Mutational analysis of a minibinder against tRNA-(guanine-N1)-methyltransferase

The target was a protein annotated as tRNA-(guanine-N1)-methyltransferase, or possibly one domain of it. The binding site comprised strands near its N terminus, an adjoining loop and a helix near its C terminus.

Target sequence: MSWIDIGHIDEVPLRGARLLKTPMGCIAVFRTAEAEVFAASNSCPHKGGPLSEGIVHGQSVTCPLHNWVFDLNTGEAQGADDGRIETYPLRLEGARILIDASALARRSAA

Starting minibinder, 89 residues: GGHRYNVADKLEAMLPPKLAKRVVKAAKKAAKEAPEGVSEDELAKLMAKRIKKDLKKDIKRVSFAIAGGGALILMETKRGQYLAYVSVN

Structure prediction before any mutation:
């Protein structure tokens, strides 16, 4: 399994996000706590709301358009909503954020 | 072994086309100058170093991984962070 360095955790606002622009769309990197990050597709499956602009709370993000809530661990919508977002494994090495290169490659091949 | 790497002409990325062409040119030059038989990880490091050097004005930071028969290239620019893919064989 190979990893790619996508930057320093301080570059991601606490309870906010930073975008990674890919050929297949944007991935949002969320900082849910001082030393906790998650990566998921930036497009809400409901109507394409930009999750990076949503409200980060706990390990979840609320889409700004229609308030669908997604668990960033699983990518699944919470409550009565039915949908999911693709998630991408991250790892911290000190303050460096690493993303699973194999997960990114599978996305490009799909 | 004494393998020499070939870098494809097309970079899959959201980068402006002129910038993407310059990235590919730098990557190809790194591959051409690399010693025969270097590992994919060493090639990725050489490509990252060359891209950062040649495009210093446009690209602040480059990170690499080899996956799926190609290079995944992360580039930090003034316009944001881009992930690119180029075939390397």
């Amino acid at each position: 399994m190979s990893w790619i360095d996508i930057g320093h955790i301080d570059e991601v606002p606490l309870r906010g996000a930073r975008l990674l622009k890919t050929p297949m769309g944007c991935i949002a990197v969320f900082r849910t706590a001082e030393a906790e990050v998650f990566a998921a597709s930036n497009s809400c499956p409901h109507k394409g709301g930009p999750l990076s602009e949503g409200i980060v709370h706990g390990q979840s993000v609320t889409c700004p358009l229609h308030n669908w809530v997604f668990d960033l661990n699983t990518g699944e919508a919470q409550g009565a909503d039915d949908g999911r977002i693709e998630t991408y494994p991250l790892r911290l090495e000190g303050a460096r954020i690493l993303i699973d290169a194999s997960a990114l490659a599978r996305r490009s091949a799909a | 072994g004494g393998h020499r790497y070939n870098v494809a002409d097309k970079l899959e990325a959201m980068l402006p086309p002129k910038l993407a062409k310059r990235v590919v040119k730098a990557a190809k030059k790194a591959a051409k100058e690399a010693p025969e038989g270097v590992s994919e990880d060493e090639l990725a490091k050489l490509m990252a170093k060359r891209i950062k050097k040649d495009l210093k004005k446009d690209i602040k930071r480059v990170s690499f991984a080899i996956a799926g028969g190609g290079a995944l290239i992360l580039m930090e620019t003034k316009r944001g962070q881009y992930l690119a893919y180029v075939s390397v064989n």

All structures and effects on binding were computed rather than measured, and may be mistaken. Each mutant was made from, and compared with, the best design at that point, called the working design. Mutations always refer to the binder.

Mutant 1. Q81Y and Y82W altered the binder's third strand. Gln81 had contacted target Arg18 and Leu20 and hydrogen-bonded to the backbones of target Ile6 and Lys21, while Tyr82 lay against target Lys21. The substitutions were predicted to reduce affinity and were dropped. No reliable pose emerged, leaving both the cause and each mutation's share unresolved.

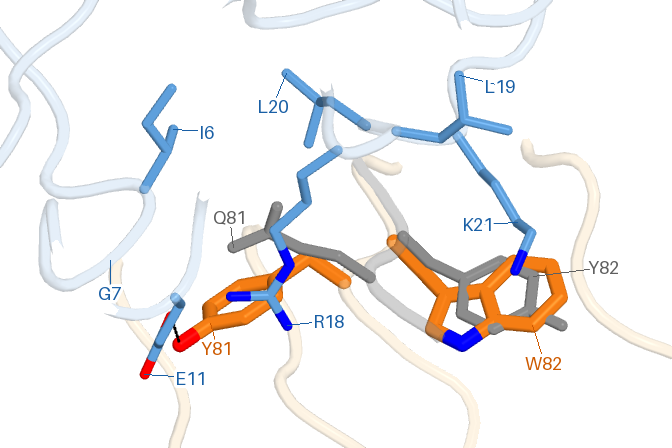
Q81Y and Y82W near target Ile6, Arg18, Leu20 and Lys21, with old side chains in gray, new ones in orange and target residues in blue. These views use one predicted model apiece and draw its polar contacts as dashes; some don't hold up in repeat predictions, and the text doesn't count them.

Mutant 2. Q81Y was paired with L83S. Binder Leu83, two residues along from Gln81, had rested against target Leu20, Thr22 and Leu104. Compared with the working design, this binder showed a large loss of predicted affinity and was discarded. It could not be placed with confidence. Serine may have left a nonpolar patch uncovered, although its effect was not isolated.

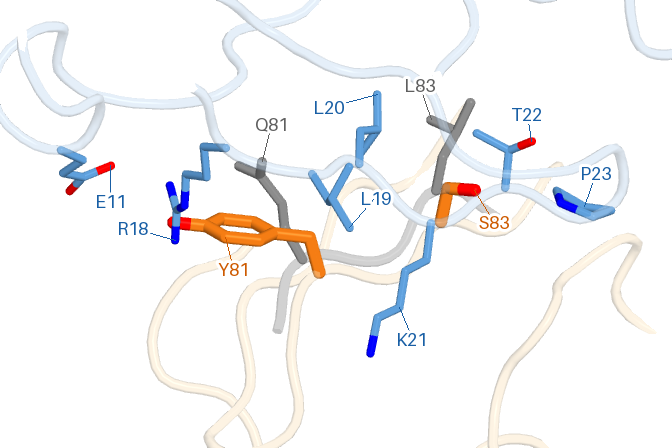
Q81Y and L83S laid onto the earlier design's pose, near target Arg18, Leu20, Lys21 and Thr22.

Mutant 3. L83Y alone replaced the leucine that touched target Leu20, Thr22 and Leu104. The prediction for binding was a large loss, and leucine stayed. The modelled binding mode was uncertain, but a rigid ring bearing a hydroxyl may be too bulky or too polar for this patch.

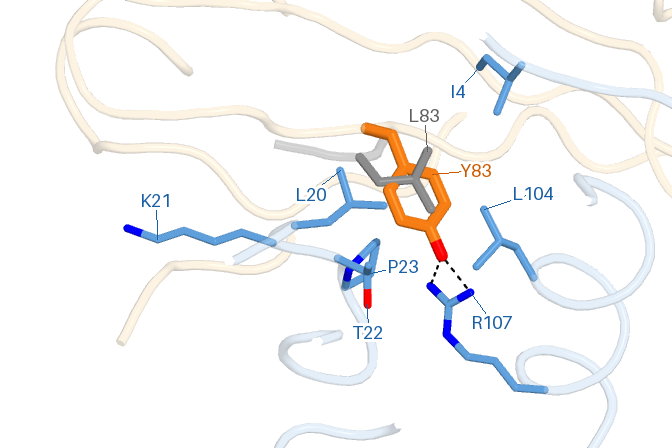
L83Y beside target Leu20, Thr22, Leu104 and Arg107.

Mutant 4. L83I exchanged the same leucine, which also shared a backbone hydrogen bond with target Lys21, for its isomer. Predicted recognition of the target was far better, and this became the working design. Ile83 kept that bond and the contacts with target Leu20 and Thr22 but lost Leu104, while binder Met14 reached target Cys26. Isoleucine branches at its beta carbon and favors strands, so it may have steadied the backbone pairing.

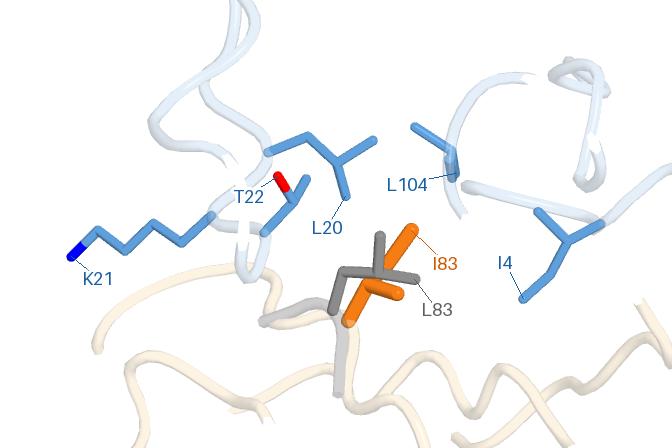
L83I among target Leu20, Lys21, Thr22 and Leu104.

Mutant 5. Q81Y alone replaced the glutamine that touched target Arg18 and Leu20 and bonded to the target Ile6 backbone. After this mutation, computed affinity was lower, and glutamine was retained. Tyr81 contacted target Ile6, Gly7, Arg18 and Leu20 and hydrogen-bonded to Glu11. However, the bond to Ile6 disappeared, as did binder Glu76's salt bridge to target Arg18 and binder Ile66's backbone bond to target Ser2. These losses may have outweighed the added packing.

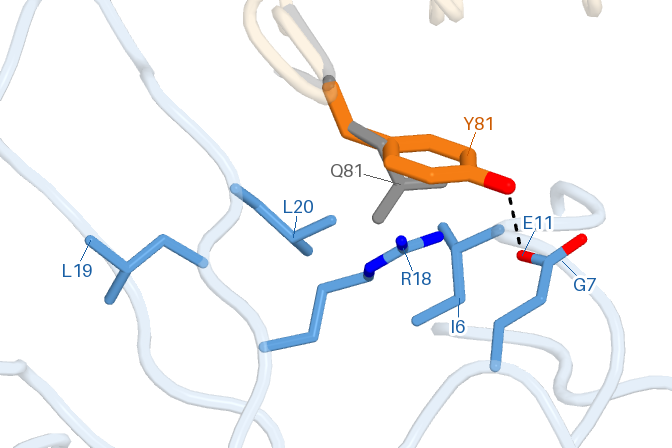
Q81Y with target Ile6, Gly7, Glu11, Arg18 and Leu20.

Mutant 6. R61I removed a first-strand arginine that lay near the like charge of target Arg96. The substitution was predicted to reduce affinity sharply and was not kept. Ile61 made no lasting target contact, and packing shifted elsewhere. Binder Arg61 had formed a salt bridge with target Glu11 in the starting model, so its charge may have helped despite the nearby repulsion.

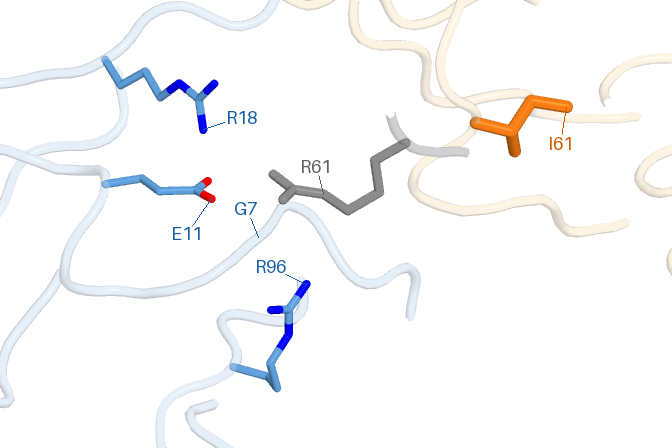
R61I near target Glu11, Arg18 and Arg96.

Mutant 7. E76F replaced a second-strand glutamate that formed a salt bridge with target Arg18 while lying close to target Glu11. Relative to the working design, the mutant showed a large loss of modelled affinity and was rejected. Phe76 leaned on target Ile6, which probably could not repay the loss of the charge pair.

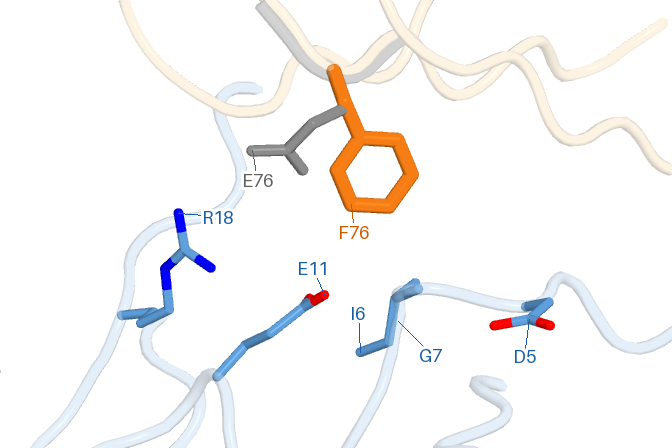
E76F beside target Ile6, Glu11 and Arg18.

Mutant 8. G70K and L74F changed the second strand. Gly70 had made no consistent target contact, whereas Leu74 touched target Ile4 and Ile6. The computed outcome for binding was a gain, and both were carried forward. Lys70 reached target Ser108, Phe74 added target Leu20, and binder Ile83 and Tyr85 gained contacts with target Leu104, although a few contacts elsewhere lapsed. Broader coverage plausibly helped, but neither mutation could be credited alone.

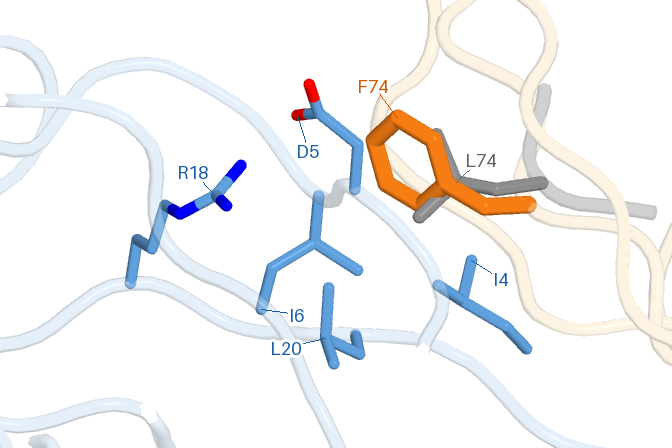
L74F with target Ile4, Ile6 and Leu20.

Mutant 9. E12W was combined with Q81Y. Glu12, in a binder loop, had touched target Pro23, and Gln81 now lay against target Leu20. Predicted recognition was essentially intact, and the working design stood. Trp12 contacted target Pro23 and Met24, and Tyr81 contacted target Arg18 and Leu20. Tryptophan may have offset the cost seen earlier for Q81Y, though the surrounding sequence had also changed.

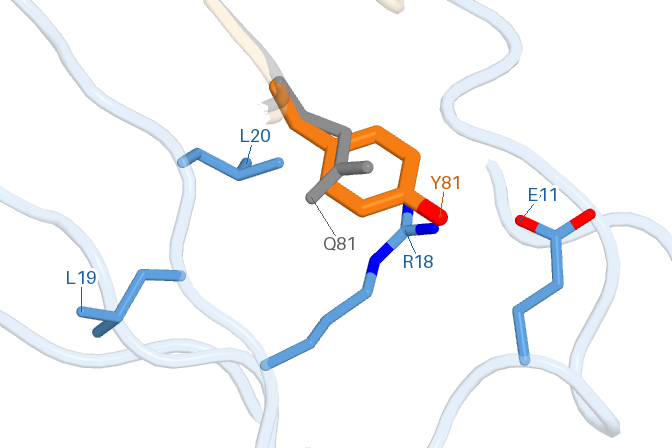
Q81Y near target Glu11, Arg18 and Leu20.

Mutant 10. A65Q lengthened a first-strand residue that sat against target Ile4. Expected affinity was lower afterward, so alanine stayed. Gln65 kept that contact and hydrogen-bonded to target Ser2 and the Trp3 backbone, while binder Ala67 lost contact with target Ala101. The new bonds may not have covered the cost of taking a flexible polar group out of water.

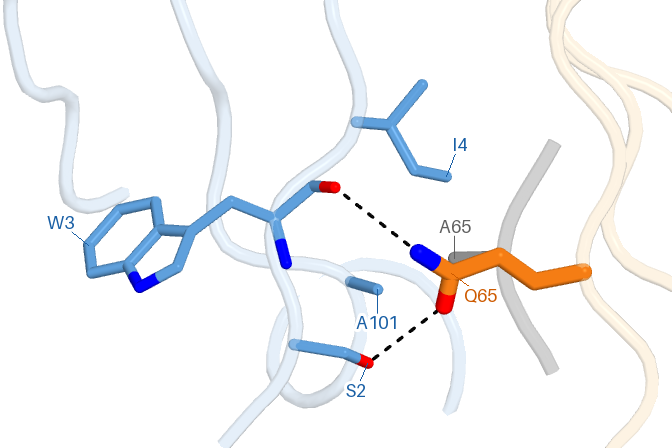
A65Q with target Ser2, Trp3, Ile4 and Ala101.

Mutant 11. I83Q placed an amide where isoleucine had contacted target Leu20, Thr22 and Leu104. The substitution greatly reduced predicted affinity and was set aside. No dependable pose was obtained, but a polar group would plausibly be ill suited to this largely hydrophobic patch.

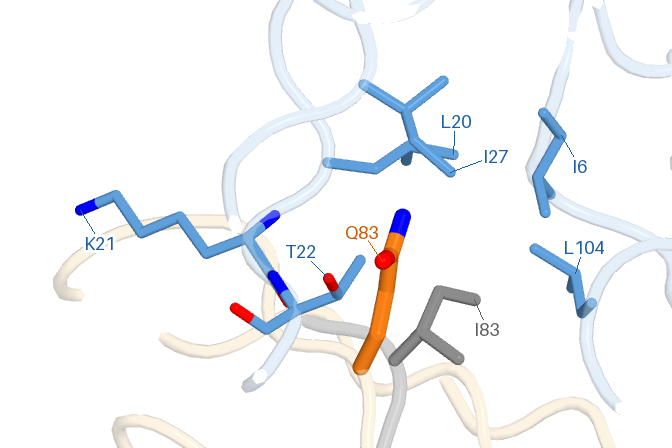
I83Q laid onto the earlier design's pose, near target Leu20, Thr22 and Leu104.

Mutant 12. E12L replaced the loop glutamate resting on target Pro23. Against the working design, this binder showed a loss of computed affinity and was not adopted. Leu12 only grazed Pro23, and binder Lys70 lost its packing against target Ser108, though other contacts formed. These mixed changes offered no clear explanation.

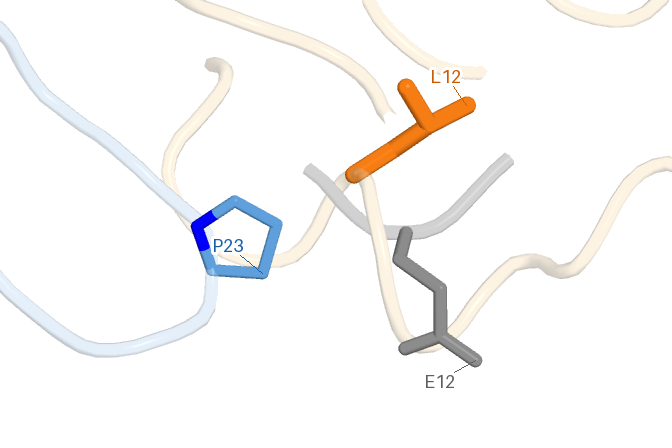
E12L beside target Pro23.

Mutant 13. L72F changed a second-strand leucine that touched Leu104 and Ala105 in the target helix. The predicted effect on binding was a gain, and the mutant became the working design. Phe72 kept both contacts and added target Ser108. Binder Lys70 hydrogen-bonded to that serine, and the binder Ile66 backbone to target Ser2, while binder Phe74 and Tyr85 gave up some contacts. The broad ring probably covered the helix surface more fully.

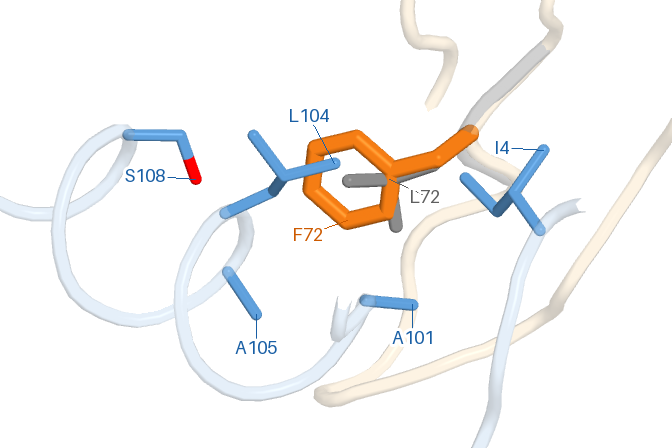
L72F against target Ala101, Leu104, Ala105 and Ser108.

Mutant 14. F64A removed a first-strand ring from a residue that had only brushed target Trp3 and Ile4. Modelled recognition of the target was better, and the mutation was kept. Ala64 was equally peripheral, and binder Ile83 lost contact with target Thr22, so the contacts did not explain the gain.

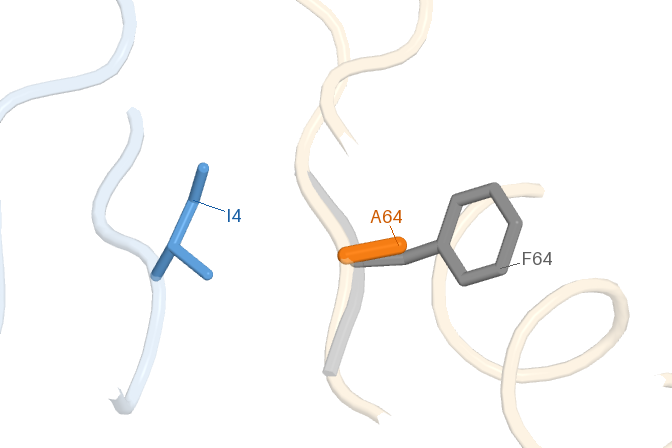
F64A near target Ile4.

Mutant 15. F72I and I83Q were made together. Phe72 had covered target Leu104, Ala105 and Ser108, and Ile83 had also touched Leu104. After these mutations, predicted affinity was far lower, and neither was kept. Ile72 traded target Ser108 for Ile4 and Ala101, while Gln83 traded target Leu104 for Leu20 and Thr22. Given mutant 11, glutamine could account for the loss, leaving the effect of F72I unknown.

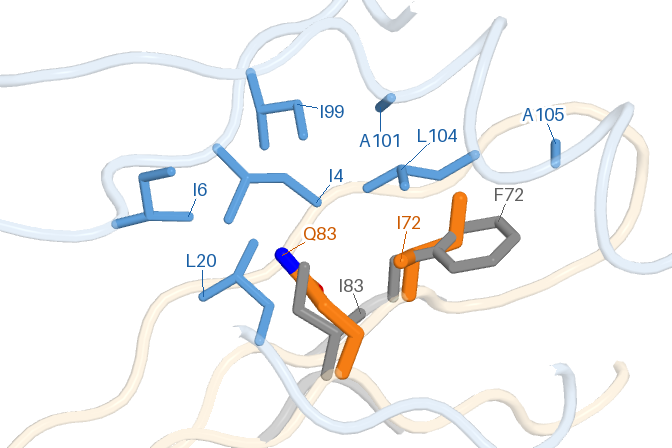
F72I and I83Q among target Ile4, Leu20, Ala101, Leu104 and Ala105.

Mutant 16. Y82F and I83M altered third-strand residues that lay against target Lys21 and Leu104, respectively. The pair was about neutral for predicted affinity and was not carried forward. Phe82 still touched Lys21, and Met83 contacted target Ile4, Leu20, Thr22 and Leu104. This suggested that the tyrosine hydroxyl was dispensable and that a flexible nonpolar chain could serve at position 83.

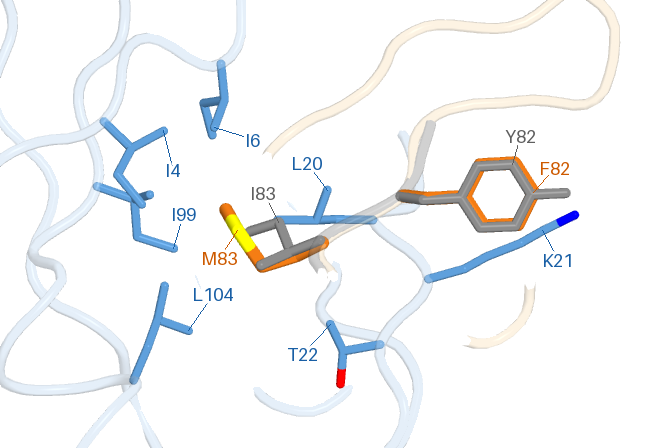
Y82F and I83M with target Ile4, Leu20, Lys21, Thr22 and Leu104.

Mutant 17. A13T was paired with K70Q. Ala13, in a binder loop, had scarcely reached target Pro23, whereas Lys70 both packed against and hydrogen-bonded to target Ser108. The mutant showed essentially no change in expected affinity, and the working design was retained. Thr13 remained marginal and Gln70 kept the hydrogen bond, suggesting that position 70 did not require a positive charge.

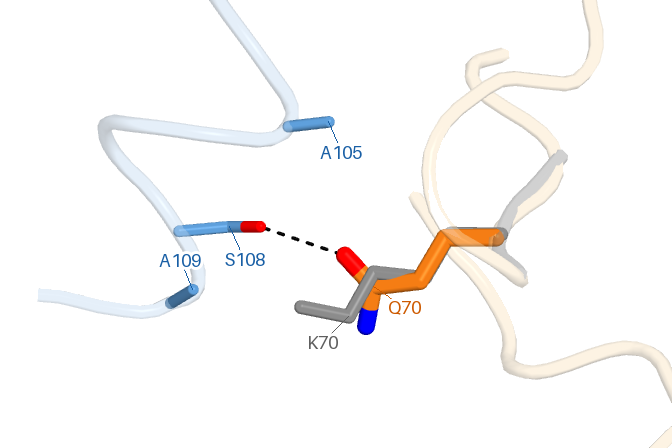
K70Q beside target Ala105, Ser108 and Ala109.

Mutant 18. D41L replaced an aspartate in the binder's second helix that had made only glancing contact with target Ser2. The prediction for binding was no appreciable change, and aspartate stayed. Leu41 had no persistent target contact, consistent with a position at the margin of the interface.

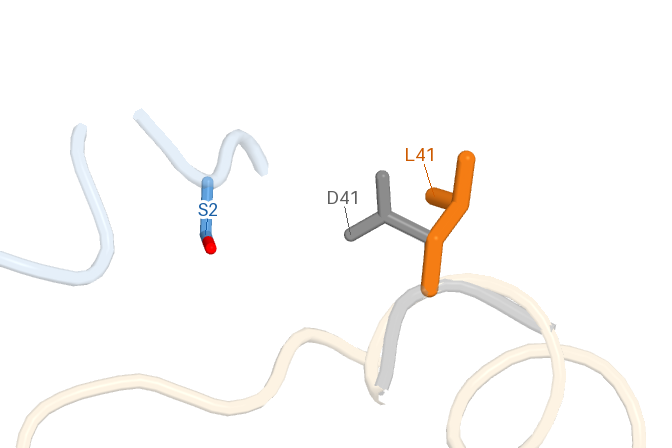
D41L near target Ser2.

The best design overall was mutant 14, which carried F64A, G70K, L72F, L74F and L83I. Its predicted binding was far better than that of the starting design, and its interface was modelled with confidence.

Final sequence: GGHRYNVADKLEAMLPPKLAKRVVKAAKKAAKEAPEGVSEDELAKLMAKRIKKDLKKDIKRVSAAIAGGKAFIFMETKRGQYIAYVSVN

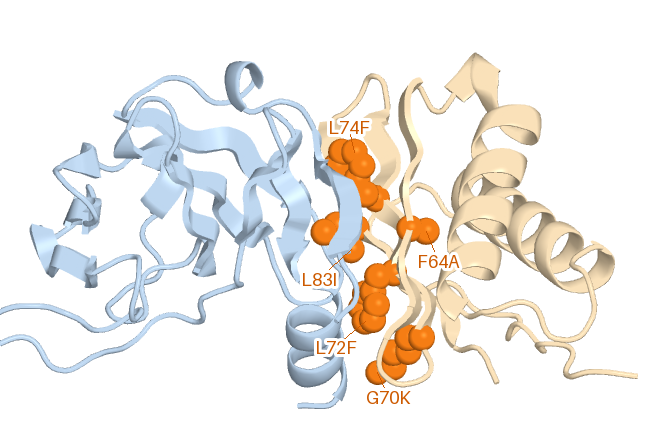
The whole final complex, with the target in pale blue, the binder in pale orange and the side chains that differ from the start as orange spheres.

Overall, the predictions favored a binder whose strands made backbone hydrogen bonds to the target, chiefly from positions 81 and 83 to target Lys21, and laid nonpolar side chains over its strands and helix. Binder position 83 was especially selective. Isoleucine far surpassed leucine, and methionine was tolerated alongside Y82F, whereas tyrosine, glutamine and serine (the last tested only with Q81Y) fared very poorly. Phenylalanine was favored at position 72, against target Leu104, Ala105 and Ser108. It was also favored at position 74, against target Ile6 and Leu20, when introduced with Lys70, whose hydrogen bond to target Ser108 could also be made by glutamine.

Around this core, the predictions favored keeping binder Arg61 and Glu76 opposite target Glu11 and Arg18, along with Glu12, Gln81 and alanines at positions 64 and 65. They argued against replacing the salt-bridging residues with hydrophobic ones, and against judging a side chain by added contacts alone, since Q81Y and A65Q each formed new hydrogen bonds yet lowered predicted affinity.